Mutating a nanobody against a Thauera DUF3168 protein

The target is a DUF3168 domain-containing protein from an unclassified Thauera: MPDALSQNAIDALGVAVDSLLPDAPPAGLSRTRALDVRHVRPLGLGGYVGHHVAPEGALFGRRLNARLNLSINGGSEADARAHVHNLASHLLSLSRSELHAAGIHRMARADSSDARAILFDIDFEFIRPPATSEGVITDLILDIAPDG

The starting nanobody, numbered sequentially like the target: QVQLVETGGGLVQTGGSLRLSCKASGRTSDISAVGWFRQAPGKERDFVAKIYLELGRITYADSVKGRFTISRDNASNMVYLLMNNLKPEDTAVYYCAARGPSTTNTTFNEEDDYWGQGTQVTVSS

Co-folded model of the target and the binder:
Amino acid sequence: MPDALSQNAIDALGVAVDSLLPDAPPAGLSRTRALDVRHVRPLGLGGYVGHHVAPEGALFGRRLNARLNLSINGGSEADARAHVHNLASHLLSLSRSELHAAGIHRMARADSSDARAILFDIDFEFIRPPATSEGVITDLILDIAPDG
Amino acid sequence: QVQLVETGGGLVQTGGSLRLSCKASGRTSDISAVGWFRQAPGKERDFVAKIYLELGRITYADSVKGRFTISRDNASNMVYLLMNNLKPEDTAVYYCAARGPSTTNTTFNEEDDYWGQGTQVTVSS
């Protein structure tokens, strides 16, 4: 079972993917995603990637390798296939800068036997302050000057 | 769980402006994205704009690009929709919606997302 930081990284990849998708599929179609996470490993030394100054705290991260499956449901086969092609064209046209801003360092299309699905192999990096960083710095500040 | 409250609706003349507000309360750390939607009488609910909070990525429906601006205030957990150059076709109930990071449906929906009760915007000729 993945630890909490690894699960947060998996969730963050889902959000990153969603943020790069077009607003909605055409009427009558729906779009879902599934992630098959193949590998989760510490980013940097033991997961440590650096130290944040404001708010102060150690930064930890994960690197994920995953297969993204985007599935188009509903509608006719022709409508679904047309949307699959438009969606793939959109995603393949994303700039390296856009992908890196979302934490995606590689997104490569994989072959799919399902005409209603698009597959990508993704490398993703996630960095999150530790759950206690806010508590360590903030608690000390709040304890010194509590507002009654 | 998350509660959303929209404010700022009202009656305005064509060409006028309004700013809608969406205040989130509850476990707001579960929210990854906020969107604005609208529904005119007898029509399906339409996407207007959305923002992914951590990434800062914003998208708009084509019909509102250049006229509407979505923004957030990190300090107050508020998301805004500034609507300029309003037209009669913008008349609708406007809803804000919020979603968490774990949904598999990539489109905002009633089953997976949080919705406010809506605020009426009426644009007169």
């Amino acid at each position: 079972m993945p630890d909490a930081l690894s699960q947060n990284a998996i969730d963050a990849l889902g959000v990153a993917v969603d943020s790069l998708l077009p607003d909605a599929p055409p009427a009558g179609l729906s779009r879902t995603r599934a992630l098959d996470v193949r590998h989760v490993r510490p980013l940097g030394l033991g997961g440590y990637v650096g130290h944040h100054v404001a708010p102060e705290g150690a930064l930890f991260g994960r690197r994920l390798n995953a297969r993204l499956n985007l599935s188009i449901n509903g509608g006719s086969e022709a409508d679904a296939r047309a949307h699959v092609h438009n969606l793939a064209s959109h995603l393949l046209s994303l700039s390296r800068s856009e992908l890196h801003a979302a934490g995606i360092h590689r997104m490569a299309r994989a072959d799919s036997s399902d005409a209603r699905a698009i597959l990508f192999d993704i490398d993703f990096e996630f960095i999150r302050p530790p759950a206690t960083s806010e508590g360590v710095i903030t608690d000390l500040i709040l304890d010194i000057a509590p507002d009654g | 769980q998350v509660q959303l409250v929209e404010t700022g609706g009202g009656l305005v003349q064509t060409g006028g402006s309004l700013r809608l507000s969406c205040k989130a309360s509850g476990r707001t750390s579960d929210i990854s994205a906020v969107g604005w939607f609208r529904q005119a009488p007898g029509k399906e609910r339409d996407f207007v704009a959305k923002i992914y909070l951590e990434l800062g990525r914003i998208t708009y429906a084509d019909s509102v690009k250049g006229r509407f601006t979505i923004s957030r205030d990190n300090a107050s957990n508020m998301v805004y929709l500034l609507m300029n150059n309003l037209k009669p076709e913008d008349t609708a109930v406007y809803y804000c919606a919020a979603r968490g990071p774990s949904t598999t449906n990539t489109t905002f929906n009633e089953e997976d997302d949080y919705w406010g009760q809506g605020t009426q915007v009426t644009v007169s000729s």

All structures and outcomes here come from computation, not from experiment.

1. The first design makes Asp30→Ser in the binder's CDR1, where the aspartate has no lasting contact with the target. How would its predicted affinity compare with the starting nanobody's? Result: Higher, so it becomes the current lead. Serine makes no lasting contact either, leaving the gain unexplained by the interface.

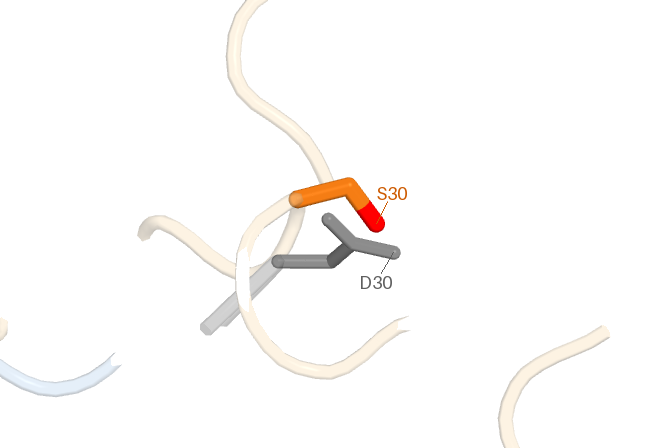
Asp30→Ser, with no target residue near enough to draw; close-ups show old side chains in gray, new ones in orange and target residues in blue. Each close-up shows one of several predicted models, with close polar atoms joined by dashes; the text counts only contacts that most of the models share.

2. The binder's Thr106, in CDR3, packs against target Leu21, Arg31, Thr32 and Arg33 and hydrogen-bonds to Arg31, partly backbone to backbone. Would you agree that Thr106→Leu is predicted to bind better than the current lead? Result: No, far worse. No reliable binding arrangement emerges. Leucine is larger and lacks a hydroxyl, so it probably fits poorly into this close, hydrogen-bonded site.

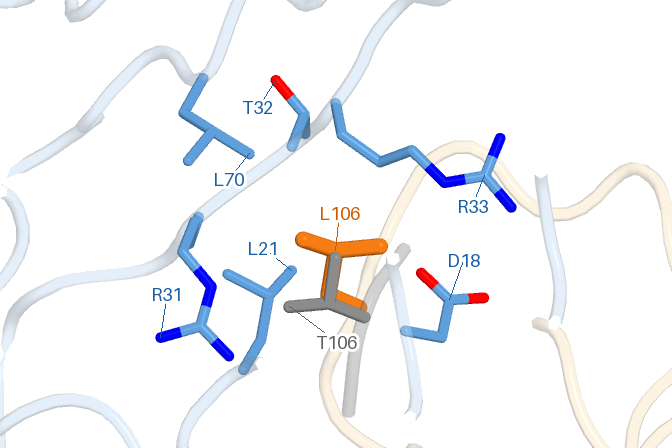
Thr106→Leu with target Leu21, Arg31, Thr32 and Arg33.

3. Next comes Leu55→Tyr/Thr103→Ala. In CDR2, Leu55 brushes target Val15, Ala16, Ser19, Ala101 and Ala102; in CDR3, Thr103 hydrogen-bonds through its backbone to target Arg33. How does this design fare in the model? Result: Far worse than the current lead, with no dependable placement. Tyrosine may crowd the target's helices, or alanine may alter the loop, but their effects cannot be separated.

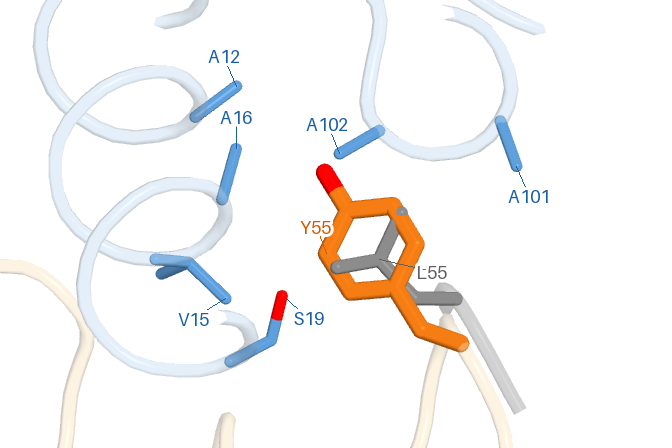
Leu55→Tyr with target Val15, Ala16, Ser19, Ala101 and Ala102.

4. Could Thr106→Glu, replacing the binder threonine that lies against target Leu21 and Arg31 through Arg33, boost predicted binding? Result: No, it likely reduces binding sharply, and the model cannot place the binder with confidence. Nearby arginines might seem to invite an acid, but the losses with both glutamate and leucine suggest that this site needs a compact side chain.

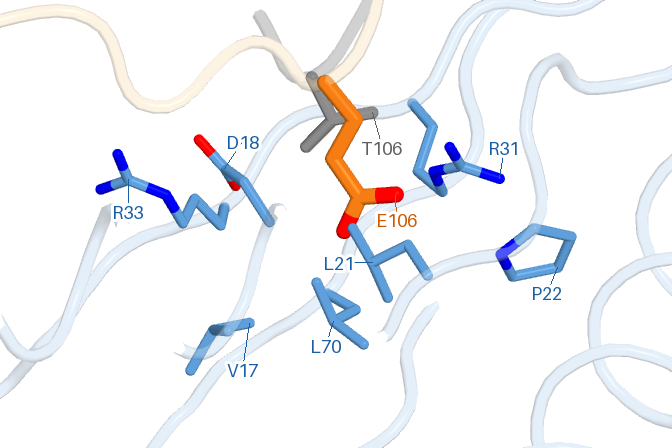
Thr106→Glu with target Asp18, Leu21, Arg31 and Arg33.

5. The binder's Ser32, in CDR1, rests on target Val15, while Glu54, in CDR2, has no persistent contact. What affinity change is expected from Ser32→Leu/Glu54→Ile? Result: A large decrease, with no convincing complex. Leucine may be too bulky beside Val15, although losing a surface charge at position 54 could also matter.

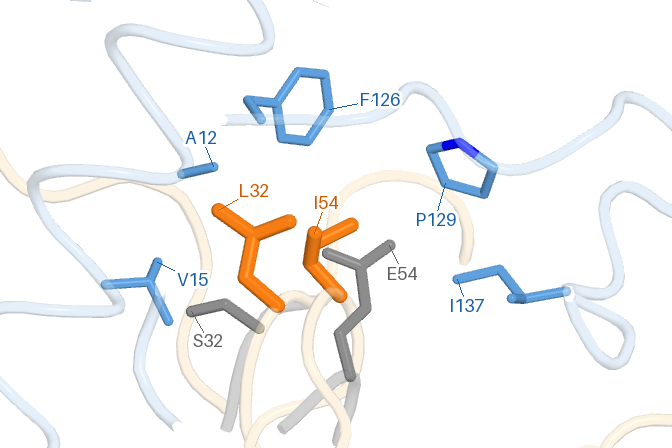
Ser32→Leu/Glu54→Ile with target residues including Ala12, Val15 and Ile137.

6. Imagine a design that differs from the current lead only by Leu53→Phe, at a CDR2 residue that grazes target Ile137. How would its predicted affinity compare? Result: Much lower, and its position on the target is uncertain. So faint a contact does not explain the loss; perhaps the ring disturbs the shape of CDR2.

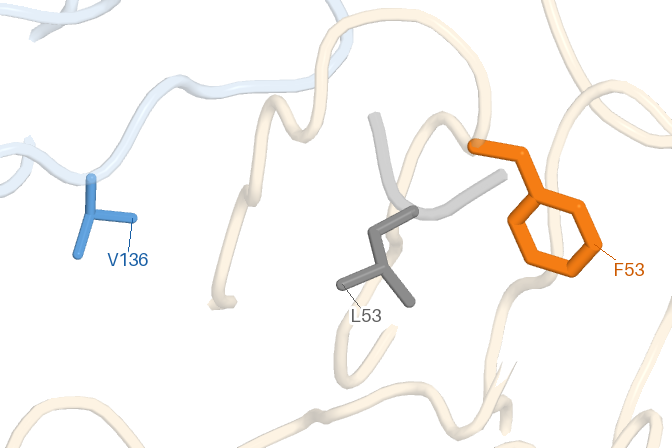
Leu53→Phe with target Val136.

7. In CDR3, Thr107 lightly touches target Asp23, Ala24, Pro25 and Arg31, and Glu110 has no regular partner. The claim is that Thr107→Tyr/Glu110→Lys improves predicted binding: do you agree? Result: It does, and this becomes the current lead. Tyr107 packs against target Ala24, Pro25, Ser30 and Arg31, while Lys110 makes no stable contact. The binder's CDR2 gains packing on target Val15, Leu20 and Ala102, though Thr59 loses its hydrogen bond to Asp23 and Thr106 its packing on Arg31. The broad ring plausibly covers surface that threonine could hardly reach, but the charge reversal may contribute too.

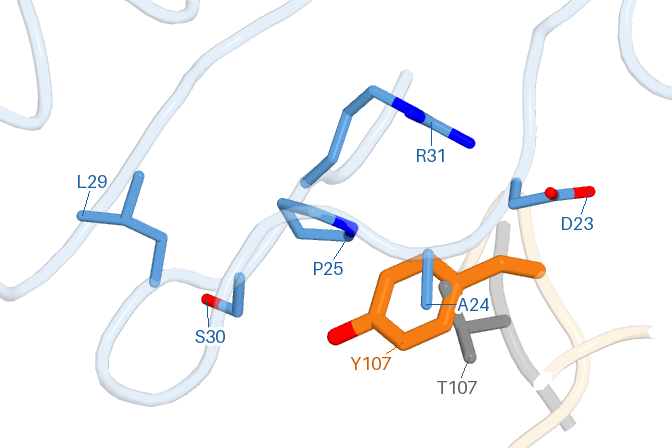
Thr107→Tyr with target Asp23, Ala24, Pro25, Ser30 and Arg31.

8. Now consider Tyr52→Met/Arg57→Pro in CDR2. Tyr52 lies against target Val15, Asp18 and Ser19. Arg57 packs on target Ser19 and Leu20, hydrogen-bonds to the Ser19 backbone and forms a salt bridge with Glu98. How is this design predicted to fare? Result: Far worse than the current lead, without a credible pose. Methionine lacks the flat ring, and proline cannot form the salt bridge and may bend the backbone. Either could be responsible.

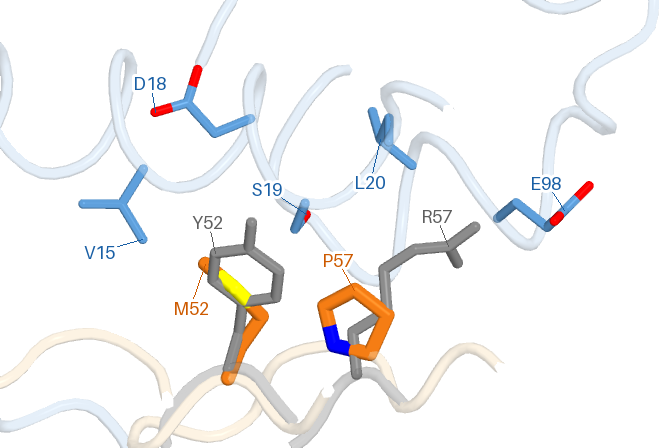
Tyr52→Met/Arg57→Pro with target Val15, Asp18, Ser19, Leu20 and Glu98.

9. In the current lead, the binder's Thr103 makes only glancing contact with target Arg33. Could Thr103→Ile strengthen modelled binding? Result: No, it likely weakens it. Ile103 forms a backbone hydrogen bond to Arg33, binder Thr59 and Tyr107 gain hydrogen bonds to target Asp23 and Arg31, and Leu55 packs on target Val15. These additions do not account for the decline: more contacts need not mean a better design.

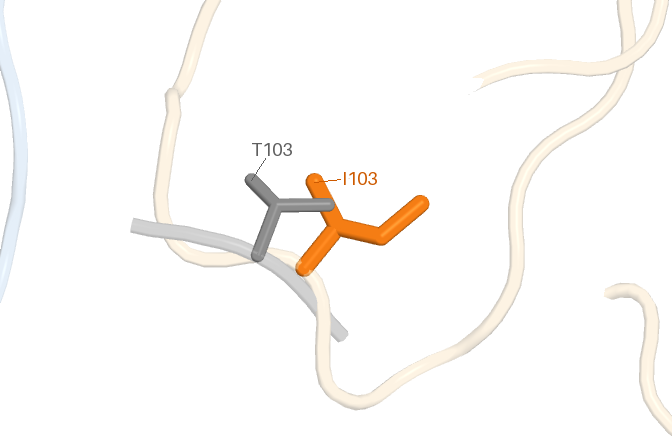
Thr103→Ile, with no target residue near enough to draw.

10. In CDR3, Asn105 skims target Asp18 and Arg31, and Tyr107 covers target Ala24, Pro25, Ser30 and Arg31. What is the expected affinity change for Asn105→Ser/Tyr107→Thr? Result: A decrease. Ser105 only brushes Asp18 and Thr107 packs on Ala24 alone, though binder Leu55 and Thr106 gain packing on target Val15 and Arg31. Lys110 is still present, so the loss fits a useful role for the ring, but the serine prevents a clean test.

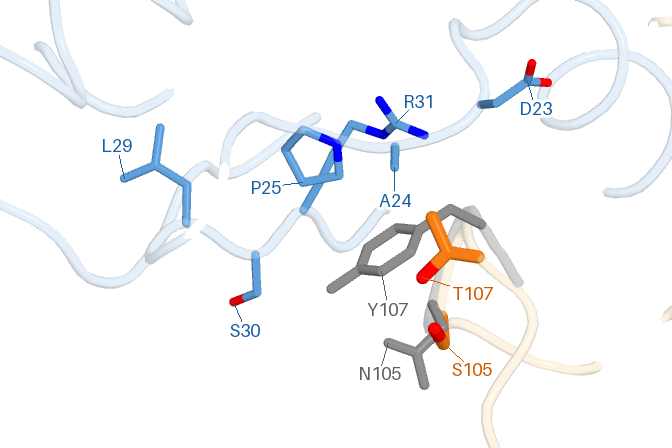
Asn105→Ser/Tyr107→Thr with target Ala24, Pro25, Ser30 and Arg31.

11. Picture the current lead with only Lys50→Met, at a CDR2 residue in slight contact with target Asp18, Leu21 and Pro22. How would predicted affinity compare? Result: It is lower. The binder adopts a different pose, with Met50 against target Leu45 and Tyr48. The lysine's positive charge may help orient the binder on this acidic stretch.

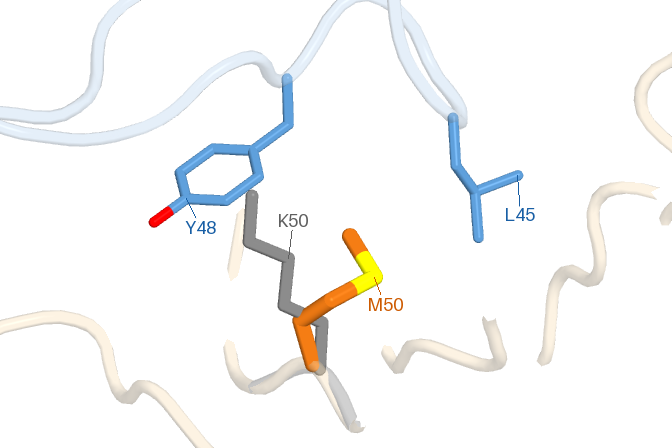
Lys50→Met with target Leu45 and Tyr48.

12. The binder's Ser29, in CDR1, has no consistent contact, while Thr104, in CDR3, shares a backbone hydrogen bond with the backbone of target Arg33. Would you agree that Ser29→Asn/Thr104→Gln is a better binder in the model? Result: No, it is about equal, and the current lead stays. Asn29 also lacks a steady partner, and Gln104 keeps the bond, probably because it involves no side-chain atoms.

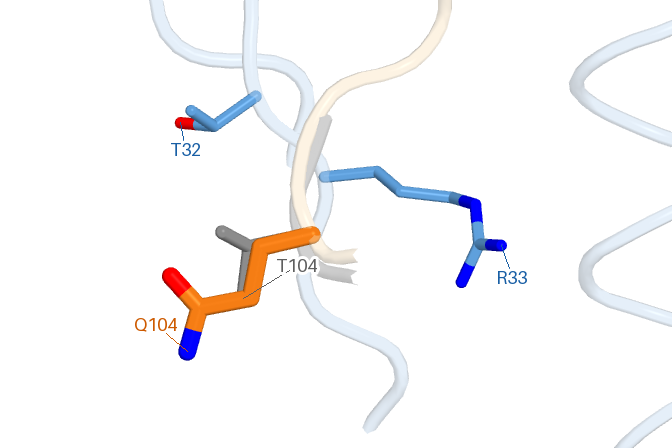
Thr104→Gln with target Thr32 and Arg33.

13. How does Tyr52→Asp, replacing the binder's ring over target Val15, Asp18 and Ser19, fare in the prediction? Result: Far worse than the current lead, and no trustworthy complex forms. This single mutation shows that position 52 matters on its own. Aspartate probably both forfeits the packing and is repelled by Asp18.

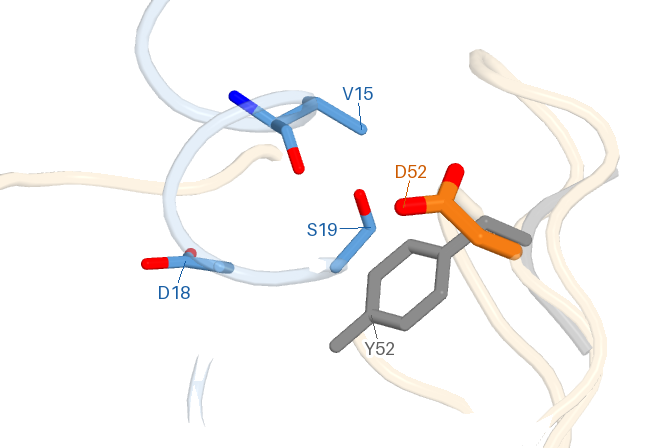
Tyr52→Asp with target Val15, Asp18 and Ser19.

14. The binder's Asn105 sits at the fringe of target Asp18 and Arg31. Could Asn105→Arg boost predicted binding? Result: Yes, it likely does, and it becomes the current lead. Arg105 only grazes target Asp18, Arg31 and Thr32, but binder Tyr107 and framework Phe37 now pack on target Asp23. No salt bridge from Arg105 appears, so the benefit may come indirectly, through how the loop sits.

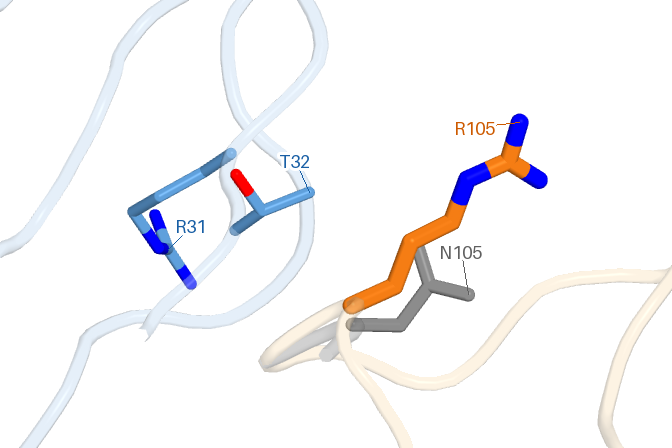
Asn105→Arg with target Arg31 and Thr32.

15. In CDR3, Gly100 has no sustained contact and Ser102 just reaches target Arg33. What affinity change is expected from Gly100→Leu/Ser102→Gly? Result: An increase, making this the current lead. Neither new residue holds a contact, but binder Thr103 regains its backbone hydrogen bond to Arg33, while binder Arg99 comes near that same positive residue. Moving the flexible glycine may reshape the loop favorably, though neither mutation can be credited alone.

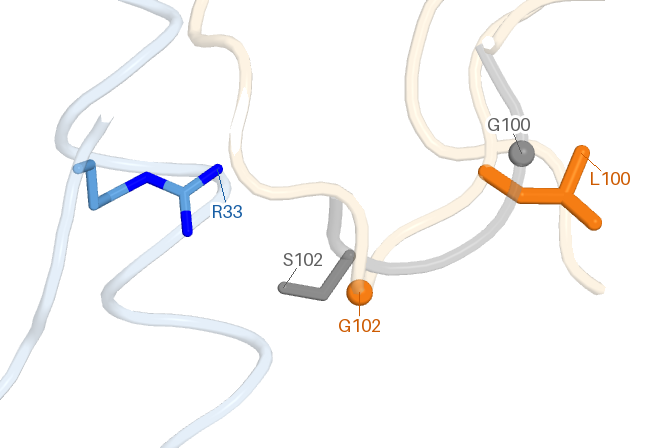
Gly100→Leu/Ser102→Gly with target Arg33.

16. Suppose the only mutation is Ser32→Gly, removing the binder side chain that rests on target Val15. How would predicted affinity compare with the current lead's? Result: It is lower. Glycine hardly reaches Val15 and the binder shifts, its Arg99 gaining a salt bridge to target Asp18 as its Arg57 loses packing on target Leu20. Serine may act as a small spacer that steadies the pose.

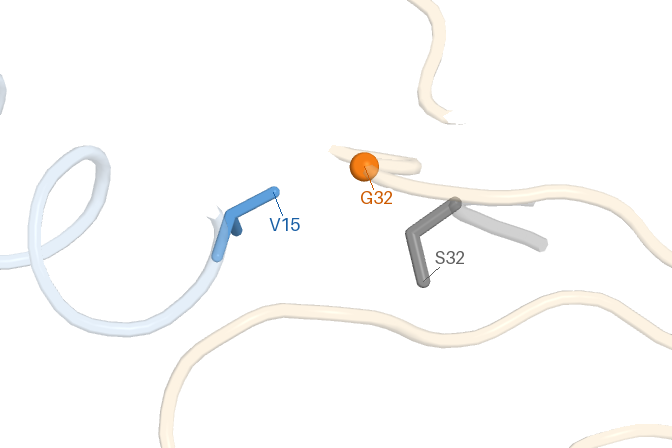
Ser32→Gly with target Val15.

17. The binder's Tyr52 packs on target Val15, Asp18 and Ser19, and Phe108, in CDR3, brushes target Asp23. Do you agree that Tyr52→Ser/Phe108→Asn is predicted to bind better than the current lead? Result: No, far worse. In a different pose, Ser52 has no stable contact and Asn108 faintly touches target His39 and Arg41. This fits the other losses on replacing Tyr52, although Asn108 may share the blame.

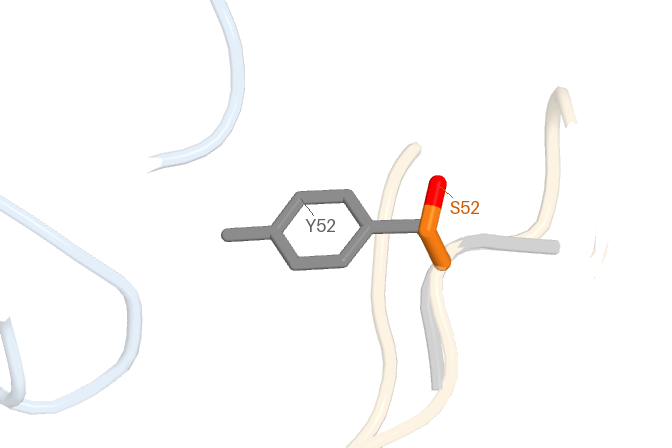
Tyr52→Ser, with no target residue near enough to draw.

The best design overall is design 15, carrying Asp30→Ser/Gly100→Leu/Ser102→Gly/Asn105→Arg/Thr107→Tyr/Glu110→Lys. It is predicted to bind far better than the starting nanobody, with a confidently modelled interface.

Its sequence is: QVQLVETGGGLVQTGGSLRLSCKASGRTSSISAVGWFRQAPGKERDFVAKIYLELGRITYADSVKGRFTISRDNASNMVYLLMNNLKPEDTAVYYCAARLPGTTRTYFNKEDDYWGQGTQVTVSS

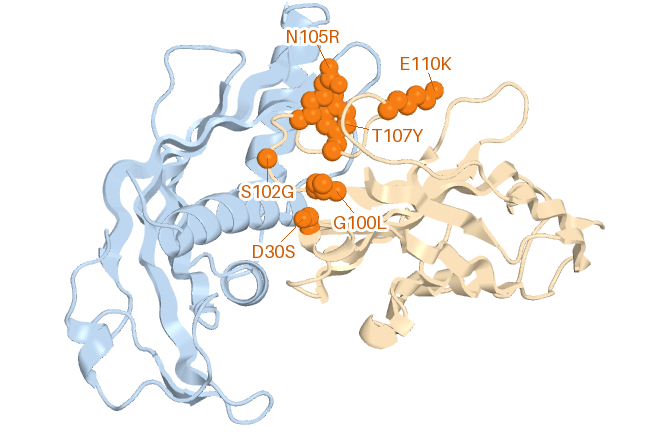
The final complex, with the target pale blue, the binder pale orange and the side chains that differ from the start as orange spheres.

The predictions favor a binder that holds both the target's helix around Val15 to Leu20 and its strand at Arg31 to Arg33. On the helix, they favor a small side chain at binder position 32, though not glycine, and tyrosine at 52. The best design also keeps Leu55 against target Ala16 and Ala102, and Arg57 paired with Glu98, although neither was tested alone. Along the strand, compact Thr106 packs and hydrogen-bonds, while positions 103 and 104 bond through their backbones; threonine beats isoleucine at 103, and 104 appears more tolerant.

On the target loop between them, the best design lays Tyr107 across Asp23 to Pro25 and sets Phe37 and Phe47 against Asp23. Its Lys50 forms a salt bridge with Asp23 and a hydrogen bond to the Leu21 backbone. Ser30 and Arg105 are also favored in the binder, despite little or no direct contact. The predictions argue against longer side chains at 106, an acid or loss of the ring at 52, phenylalanine at 53 and removal of the positive charge at 50.